The starting design was a 64-residue helical minibinder, modelled against a general stress protein with an FMN-binding split barrel domain.

Target sequence: MTEHNNTQHDNREKLWELIKDVRYTMISHLNDTHEIHSQPMTMLNSEQMNERQNLYFILRNTNDLVKAAETGRGQIGLSFAKPSDGIYVSISAHAQISTDRILIEQLWNPWAENWFEGKDDPTVRVLIAKAVSAEYWNVTDNKVTQLFKALKGGVTGEAGEPHAEHQKVNLQSNIW

Starting binder sequence: HELSEGELEDAIEEFEREAREAGVDEDIIRKLRRTFENNPDQIFQIYAVLPADAQRLFERIILS

The predicted pose of the binder on its target:
């Protein structure tokens, strides 16, 4: 019974380990004409241990994502990729838009200060991507590196098993 | 990671020219130039915070 919860916690921690060092994500949403549109955004989460389900972003109130979330098209996809580390992550989430002052203060940084008129700028919005589910692939360069070394060594031998990990994480559980 | 500095600068110059013609706020144009000059690694991060008119031009000229 509780064992499923522990497995989900382990998968959530692994998801965070993969994405915390990846700077950029493409966030996809359904626009007014029912086409999928994507934009680059940077995850701003601090290393707080109790915030494993929500991903945070700063954007302007005129961003199409704000309109989408406020008009019933708040289902979004987040794609993180760092090919050099073999990291690929797909997150399905629900977009919530916030003007909570505490949250804005926590996320505030010099880049936001440059683009807005301070923390009280009325055009600031926080996108809270409330994660529903996630899939990740972590294909390590060890697989490619080991095969390359074996071929360069000129020895026809046993190749090591590939180190690829694919996991699907259910983030919609109330145990978040 | 290794966008030609000349290629990105050319795109920024085109953005500036078209944004001025379109009446984009000069403060926005100046901040984008400053981001390119001081923190070019962050140029794509500004997309989500651009006002709508600048954002459309950014899509067409810089992200295309």
């Amino acid at each position: 019974m509780t064992e499923h919860n522990n497995t989900q916690h382990d998968n959530r921690e692994k998801l965070w380990e993969l994405i915390k060092d990846v700077r950029y994500t493409m966030i996809s949403h359904l626009n007014d004409t029912h086409e999928i549109h994507s934009q680059p955004m940077t995850m701003l989460n601090s290393e707080q241990m109790n915030e494993r389900q929500n991903l945070y972003f700063i954007l302007r109130n005129t961003n199409d994502l704000v309109k989408a979330a406020e008009t019933g098209r708040g289902q979004i996809g987040l794609s993180f990729a760092k090919p050099s580390d073999g990291i690929y992550v797909s997150i399905s989430a629900h977009a919530q838009i916030s003007t909570d002052r505490i949250l804005i203060e926590q996320l505030w940084n010099p880049w936001a200060e440059n683009w807005f008129e301070g923390k009280d700028d009325p055009t600031v919005r926080v996108l809270i991507a409330k994660a529903v589910s996630a899939e990740y692939w972590n294909v390590t360069d060890n697989k490619v590196t080991q095969l390359f070394k074996a071929l360069k060594g000129g020895v026809t031998g046993e190749a090591g098993e590939p180190h690829a990990e694919h996991q699907k994480v259910n983030l919609q559980s109330n145990i978040w | 990671h290794e966008l030609s500095e000349g290629e990105l600068e050319d795109a920024i110059e085109e953005f500036e020219r078209e944004a001025r013609e379109a009446g984009v706020d000069e403060d926005i144009i100046r901040k984008l130039r400053r981001t390119f000059e001081n923190n070019p690694d962050q140029i794509f991060q500004i997309y989500a915070v651009l006002p709508a008119d600048a954002q459309r031009l950014f899509e067409r000229i810089i992200l295309s």

The binder's third helix supplied most of the interface. Its Q45, Y47 and A48 lay against the target's strands, while I46 and V49 met a helix bearing target W115. Binder I28 and K31, in helix 2, and L50, in the loop after helix 3, also touched that tryptophan.

Every structure described here, and every gain, loss or lack of change, is a computational estimate rather than a measurement. Each step mutated the best design so far, called the parent, and was compared with it.

## Step 1: I46H

Binder I46, in helix 3, rested against target W115. Changing it to histidine was computed to be unfavorable, and the parent was retained. The variant could not be placed reliably on the target; perhaps a bulky, polar ring fitted poorly beside the tryptophan.

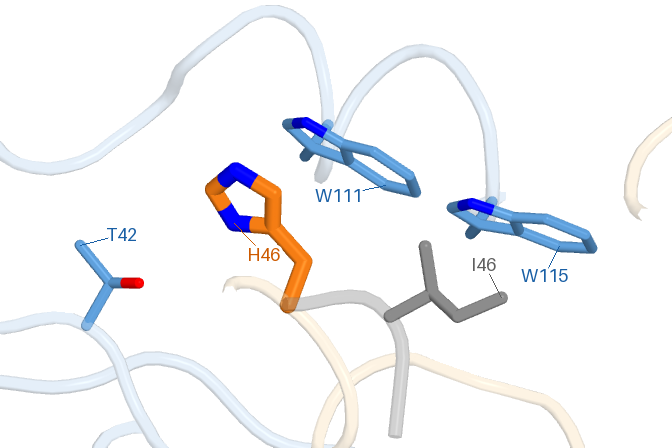
I46H beside target T42, W111 and W115, with the old side chain in gray, the new one in orange and target residues in blue. The close-ups each come from a single predicted structure, whose polar contacts are dashed; the description keeps to bonds found in a majority of the models.

## Step 2: Y47G

Y47G removed a helix 3 ring that lay against target Q39 and P40. The mutation was predicted to be harmless but offered no gain, and was not kept. Glycine only grazed target N63, and binder Q45 lost its hydrogen bond to target T42. Apparently neither the ring nor that bond was essential.

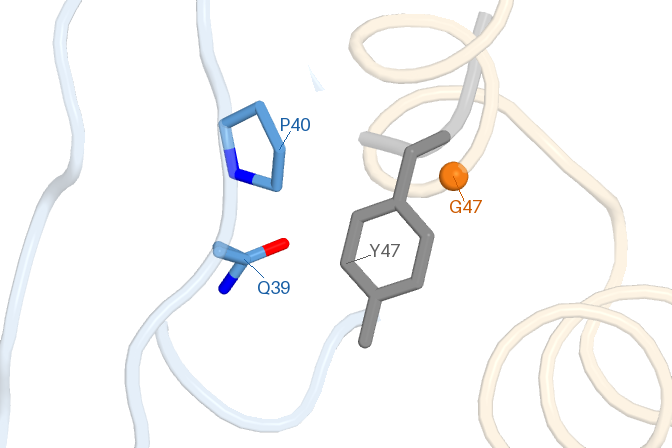
Y47G with target Q39 and P40.

## Step 3: K31T and Q45L

Binder K31 touched target N114 and W115 and hydrogen-bonded to the N114 backbone, while binder Q45 touched target Y24 and hydrogen-bonded to T42. The double mutant was a better predicted binder and became the parent.

T31 kept both neighbors without the hydrogen bond. L45 spread across target Y24, P40, M41, T42 and W111. Leucine plausibly suited this largely nonpolar patch, although the step did not separate the two mutations.

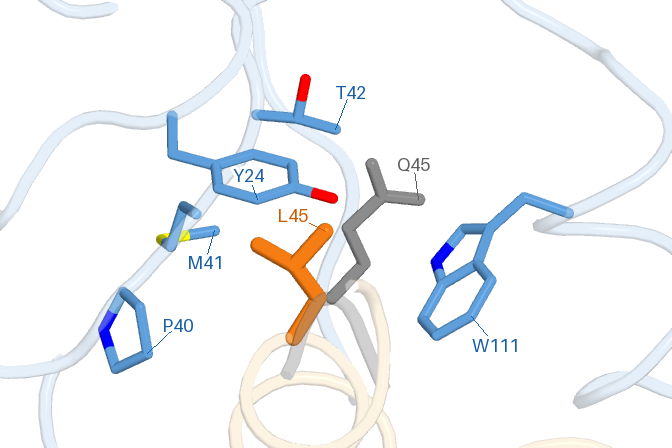
Q45L among target Y24, P40, M41, T42 and W111.

## Step 4: I46A

In the new parent, binder I46 contacted target W111 and W115. Trimming it to alanine was predicted to be helpful, and the mutation was carried forward.

A46 still touched target W115, which binder L32 now reached too, and binder T31 gained a hydrogen bond to the target N114 backbone. The smaller side chain may have let helix 2 settle closer.

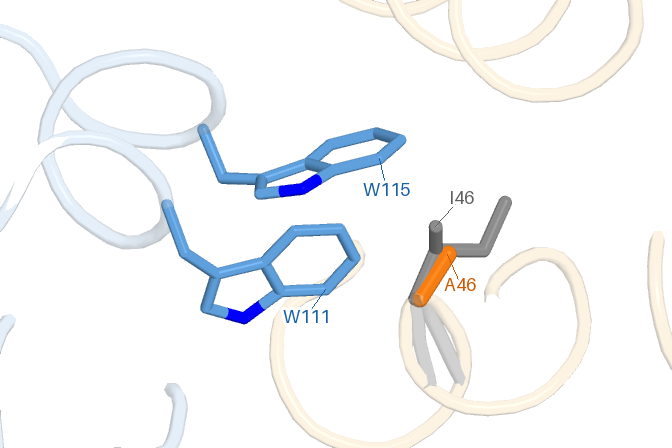
I46A next to target W111 and W115.

## Step 5: L32Q, Y47L and A48S

Binder L32 leaned on target W115, and binder Y47 on target H37 and Q39. Binder A48 touched target M41 and made backbone hydrogen bonds to R60 and N63. Together the mutations were computed to be strongly unfavorable and were dropped.

No dependable binding arrangement emerged. Adding polarity at two nonpolar contacts, positions 32 and 48, is one possible cause.

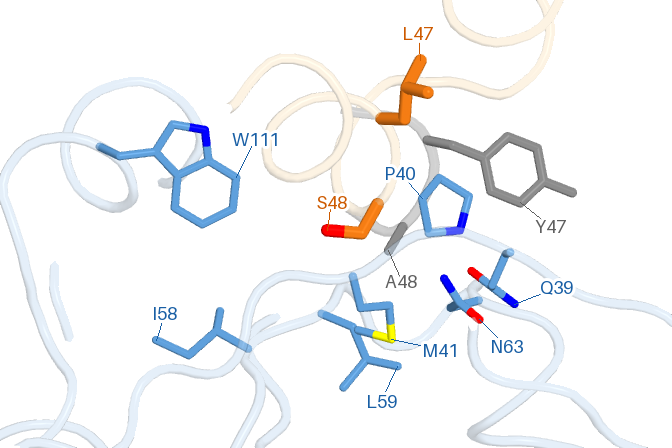
A48S and Y47L near target Q39, P40, M41 and N63.

## Step 6: L45R and E59D

Binder L45 covered target Y24, P40, M41 and W111, whereas binder E59, in helix 4, had no lasting contact. The pair was expected to reduce affinity, so the parent stood.

R45 touched target Y24, T42 and W111, with a backbone hydrogen bond to Y24, but left P40 and M41. Binder D41 and F44 gained contacts with target R23 and Y24, respectively, and binder D59 stayed off the interface. The added contacts probably could not offset placing a charge on a nonpolar patch.

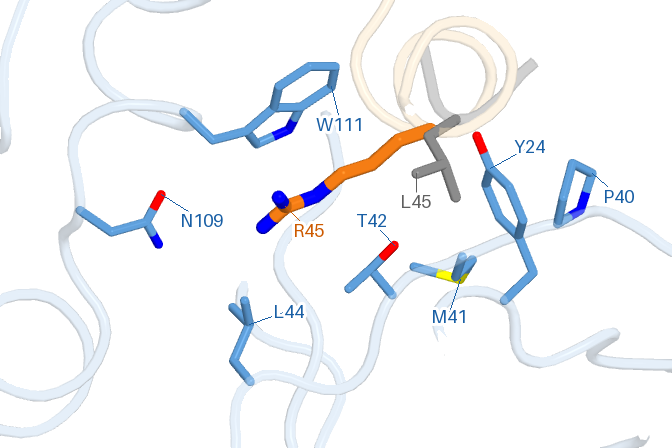
L45R among target Y24, P40, M41, T42 and W111.

## Step 7: L3K, L32V and Q42K

Binder L3, in the opening loop, made no steady contact. Binder L32 touched target W115, and Q42, in helix 3, skimmed target Y24 and W111. This combination was computed to be favorable, and all three mutations entered the parent.

V32 stayed on target W115, while binder K42 and T35 both settled against target W111. Fuller coverage of that ring may explain the gain, though no single mutation can be credited.

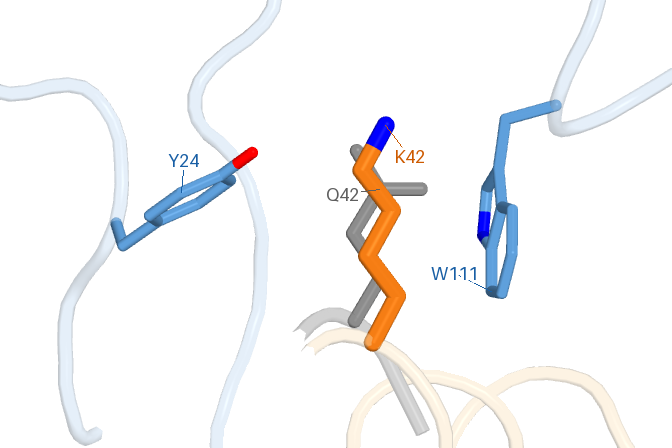
Q42K with target Y24 and W111.

## Step 8: Y47N and P51R

Binder Y47 lay against target H37 and Q39, and P51, in the loop after helix 3, against target R60. The variant was a much poorer predicted binder and was set aside.

Its position on the target was uncertain. Since glycine had been tolerated at 47, suspicion falls more on P51R, which would loosen the loop and bring two positive charges together.

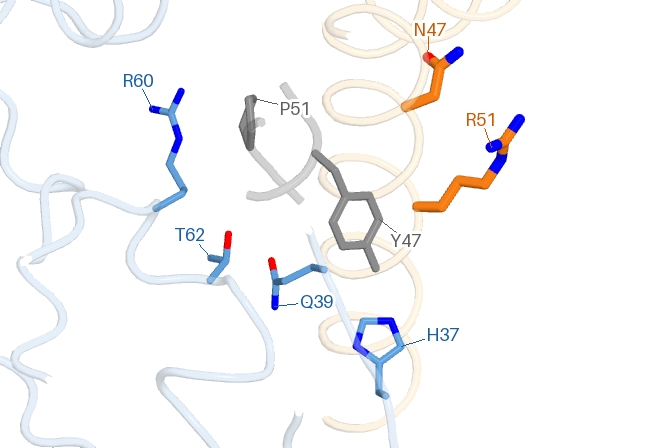
Y47N and P51R laid onto the parent's pose, with target H37, Q39, R60 and T62.

## Step 9: V49I

Binder V49 nestled against target W115 and F116, with a backbone hydrogen bond to target R60. Isoleucine, one carbon larger, was predicted to be very harmful, and valine stayed. The modelled complex was unreliable, but the result suggests a snug site with little spare room.

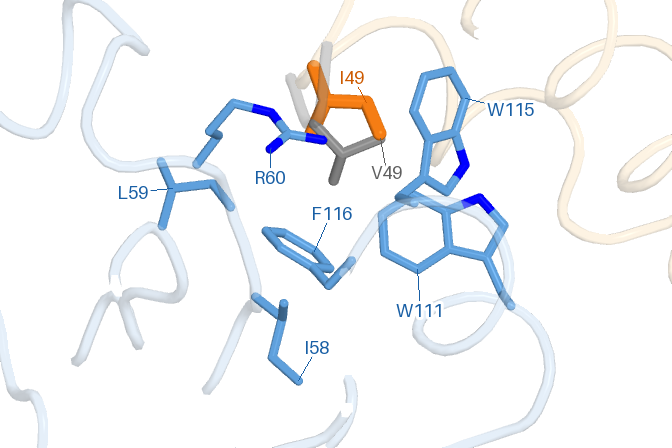
V49I among target I58, L59, R60, W111, W115 and F116.

## Step 10: Q55M

Binder Q55, in helix 4, only brushed target N63. Methionine there was expected to reduce affinity sharply and was not adopted. The variant had no well-defined placement, and the parent's slight contact does not explain so large a loss.

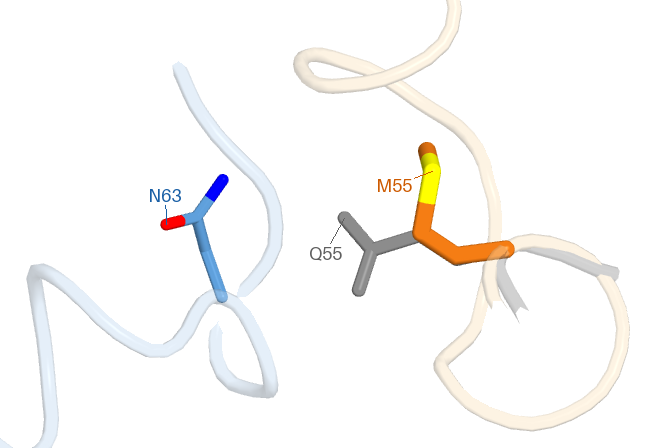
Q55M laid onto the parent's pose beside target N63.

## Step 11: L50I and A52F

Binder L50 touched target W115 from the loop, and A52 touched target T62 from helix 4. The two mutations yielded a far poorer predicted binder, leaving the parent in place.

Both new side chains kept those partners, but binder T31 lost its hydrogen bond to target N114. Binder D25 also moved away from the like-charged target E117, which should have helped. The altered shapes may have shifted helix 2, though the contacts explain the loss only partly.

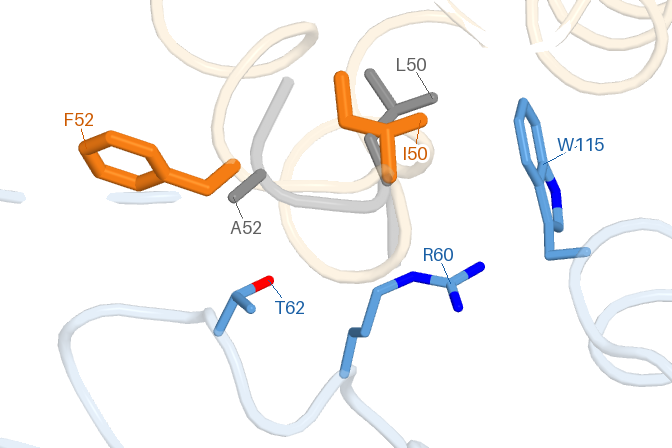
L50I and A52F with target R60, T62 and W115.

## Step 12: F44P and L57I

Binder F44, in helix 3, made glancing contact with target P40, and L57, in helix 4, had no regular partner on the target. These mutations were expected to enhance affinity, and both were kept.

P44 likewise only skimmed target P40, I57 remained off the interface, and binder A52 lost contact with target T62. The contacts do not account for the gain; an effect on the binder's own shape is possible.

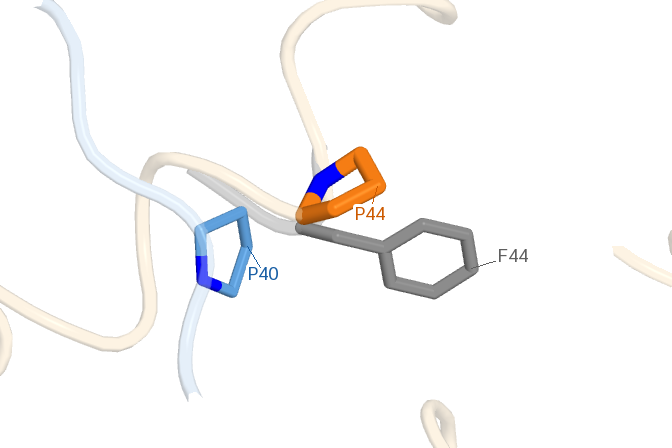
F44P beside target P40.

## Step 13: L45Q

L45Q restored the original glutamine where binder L45 spanned target Y24, P40, M41 and W111. The reversal was computed to be highly unfavorable, so leucine remained.

Glutamine reached only target Y24. Because this step isolated position 45, it supports the inference that nonpolar coverage of this patch mattered.

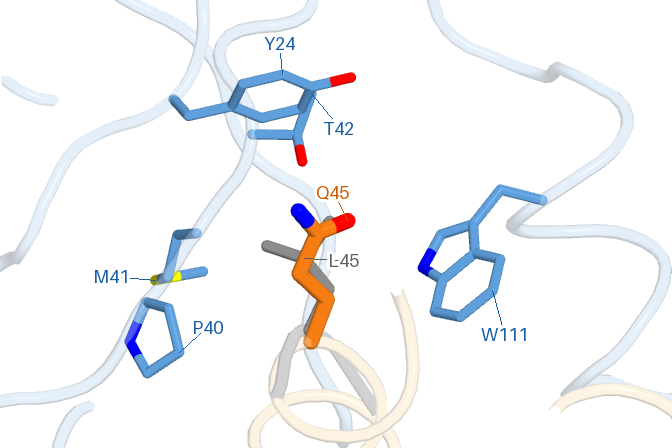
L45Q with target Y24, P40, M41, T42 and W111.

## Step 14: V32T and L45D

Binder V32 sat against target W115, and binder L45 against target Y24, P40, M41 and W111. Replacing both was predicted to be severely harmful, and the parent was unchanged.

T32 hardly reached target W115. D45 kept target Y24 and W111 and hydrogen-bonded to T42, but gave up P40 and M41, while binder T35 and K42 slipped off target W111. A hydrogen bond seemed a poor trade for nonpolar packing.

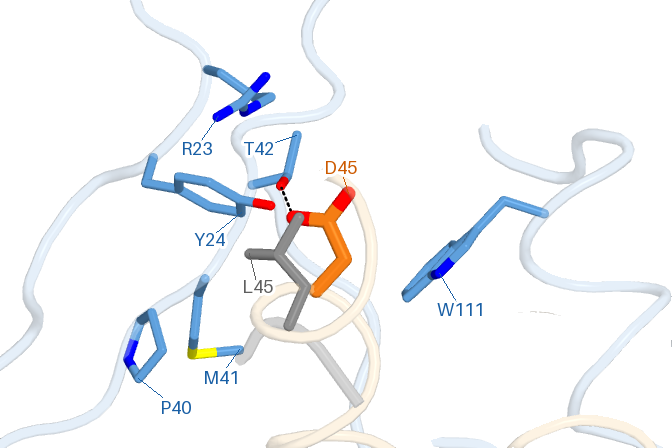
L45D among target Y24, P40, M41, T42 and W111.

## Step 15: T31F and T35I

In helix 2, binder T31 touched target N114 and W115 and hydrogen-bonded to the N114 backbone, while binder T35 met target W111. Exchanging both threonines was expected to reduce affinity greatly, and neither mutation was kept.

No trustworthy complex was obtained. Phenylalanine lacks threonine's hydroxyl and may have been too large, but I35 could also have contributed.

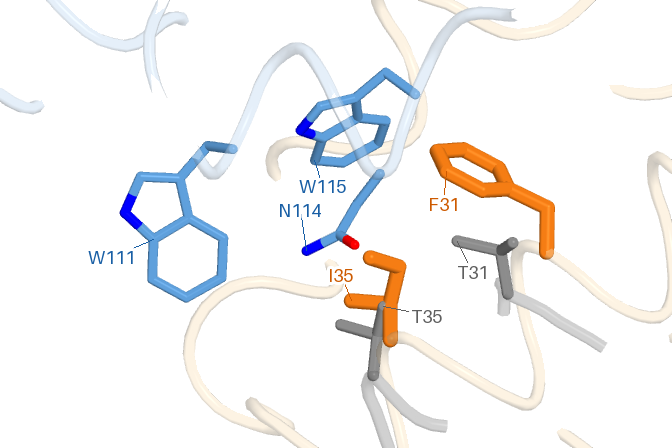
T31F and T35I with target W111, N114 and W115.

## Step 16: L45E, Y47N and L50F

Binder L45 occupied the patch around target P40 and M41. Binder Y47 touched target H37 and Q39, now with a hydrogen bond to H37, and binder L50 touched target W115. The triple mutant was a much poorer predicted binder and was discarded.

It could not be positioned with any certainty. A penalty for charge at 45 would fit the earlier steps, although the other mutations may have added to it.

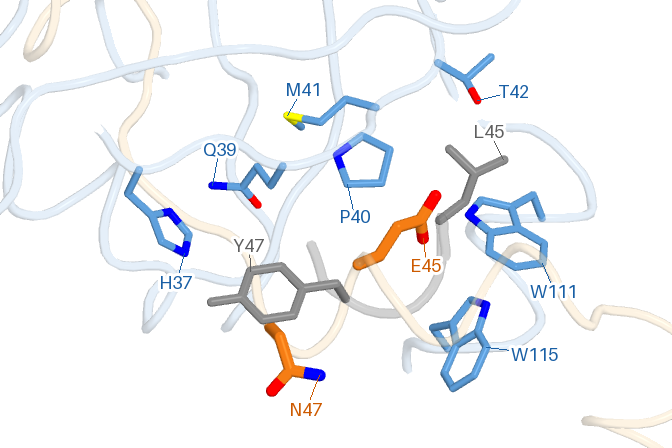
L45E and Y47N laid onto the parent's pose, near target H37, Q39, P40, M41 and W111.

## The final design and what the target favors

The best design came from step 12 and carried L3K, K31T, L32V, Q42K, F44P, Q45L, I46A and L57I. It was a far better predicted binder than the start, with a confidently modelled interface, although binder D27 lay near the like-charged target E117.

Final binder sequence: HEKSEGELEDAIEEFEREAREAGVDEDIIRTVRRTFENNPDKIPLAYAVLPADAQRIFERIILS

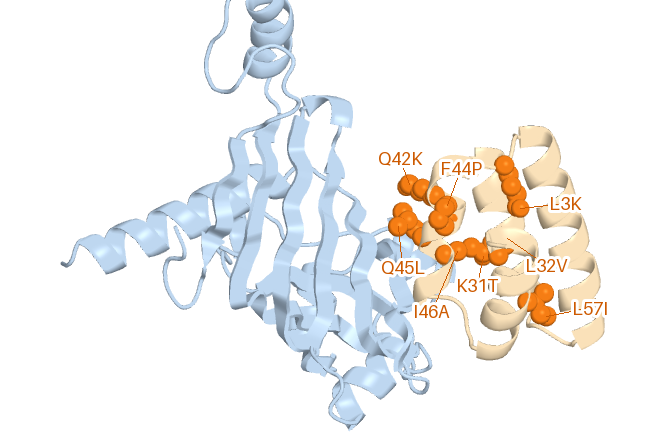
The final complex, with the target in pale blue, the binder in pale orange and side chains that differ from the start as orange spheres.

The predictions favor close nonpolar packing over the target's strands and tryptophans. The clearest preferences are leucine at binder position 45, spanning target Y24, P40, M41 and W111, a small alanine at 46 against target W115, and valine at 49 against target W115 and F116. Backbone hydrogen bonds from binder A48 and V49 tie this helix to the region of target R60 and N63.

Around that core, the favored design places binder T31, V32 and L50 on target W115, binder T35 and K42 on target W111, and binder P51 on target R60, though these positions were changed only in combinations. The ring of binder Y47 appeared dispensable in the starting design.

The predictions argue against polar or charged residues at 45, extra bulk at 46 or 49, and methionine in place of Q55. On this surface they favor side chains that fit the available space over larger ones, and nonpolar coverage over a hydrogen bond to target T42.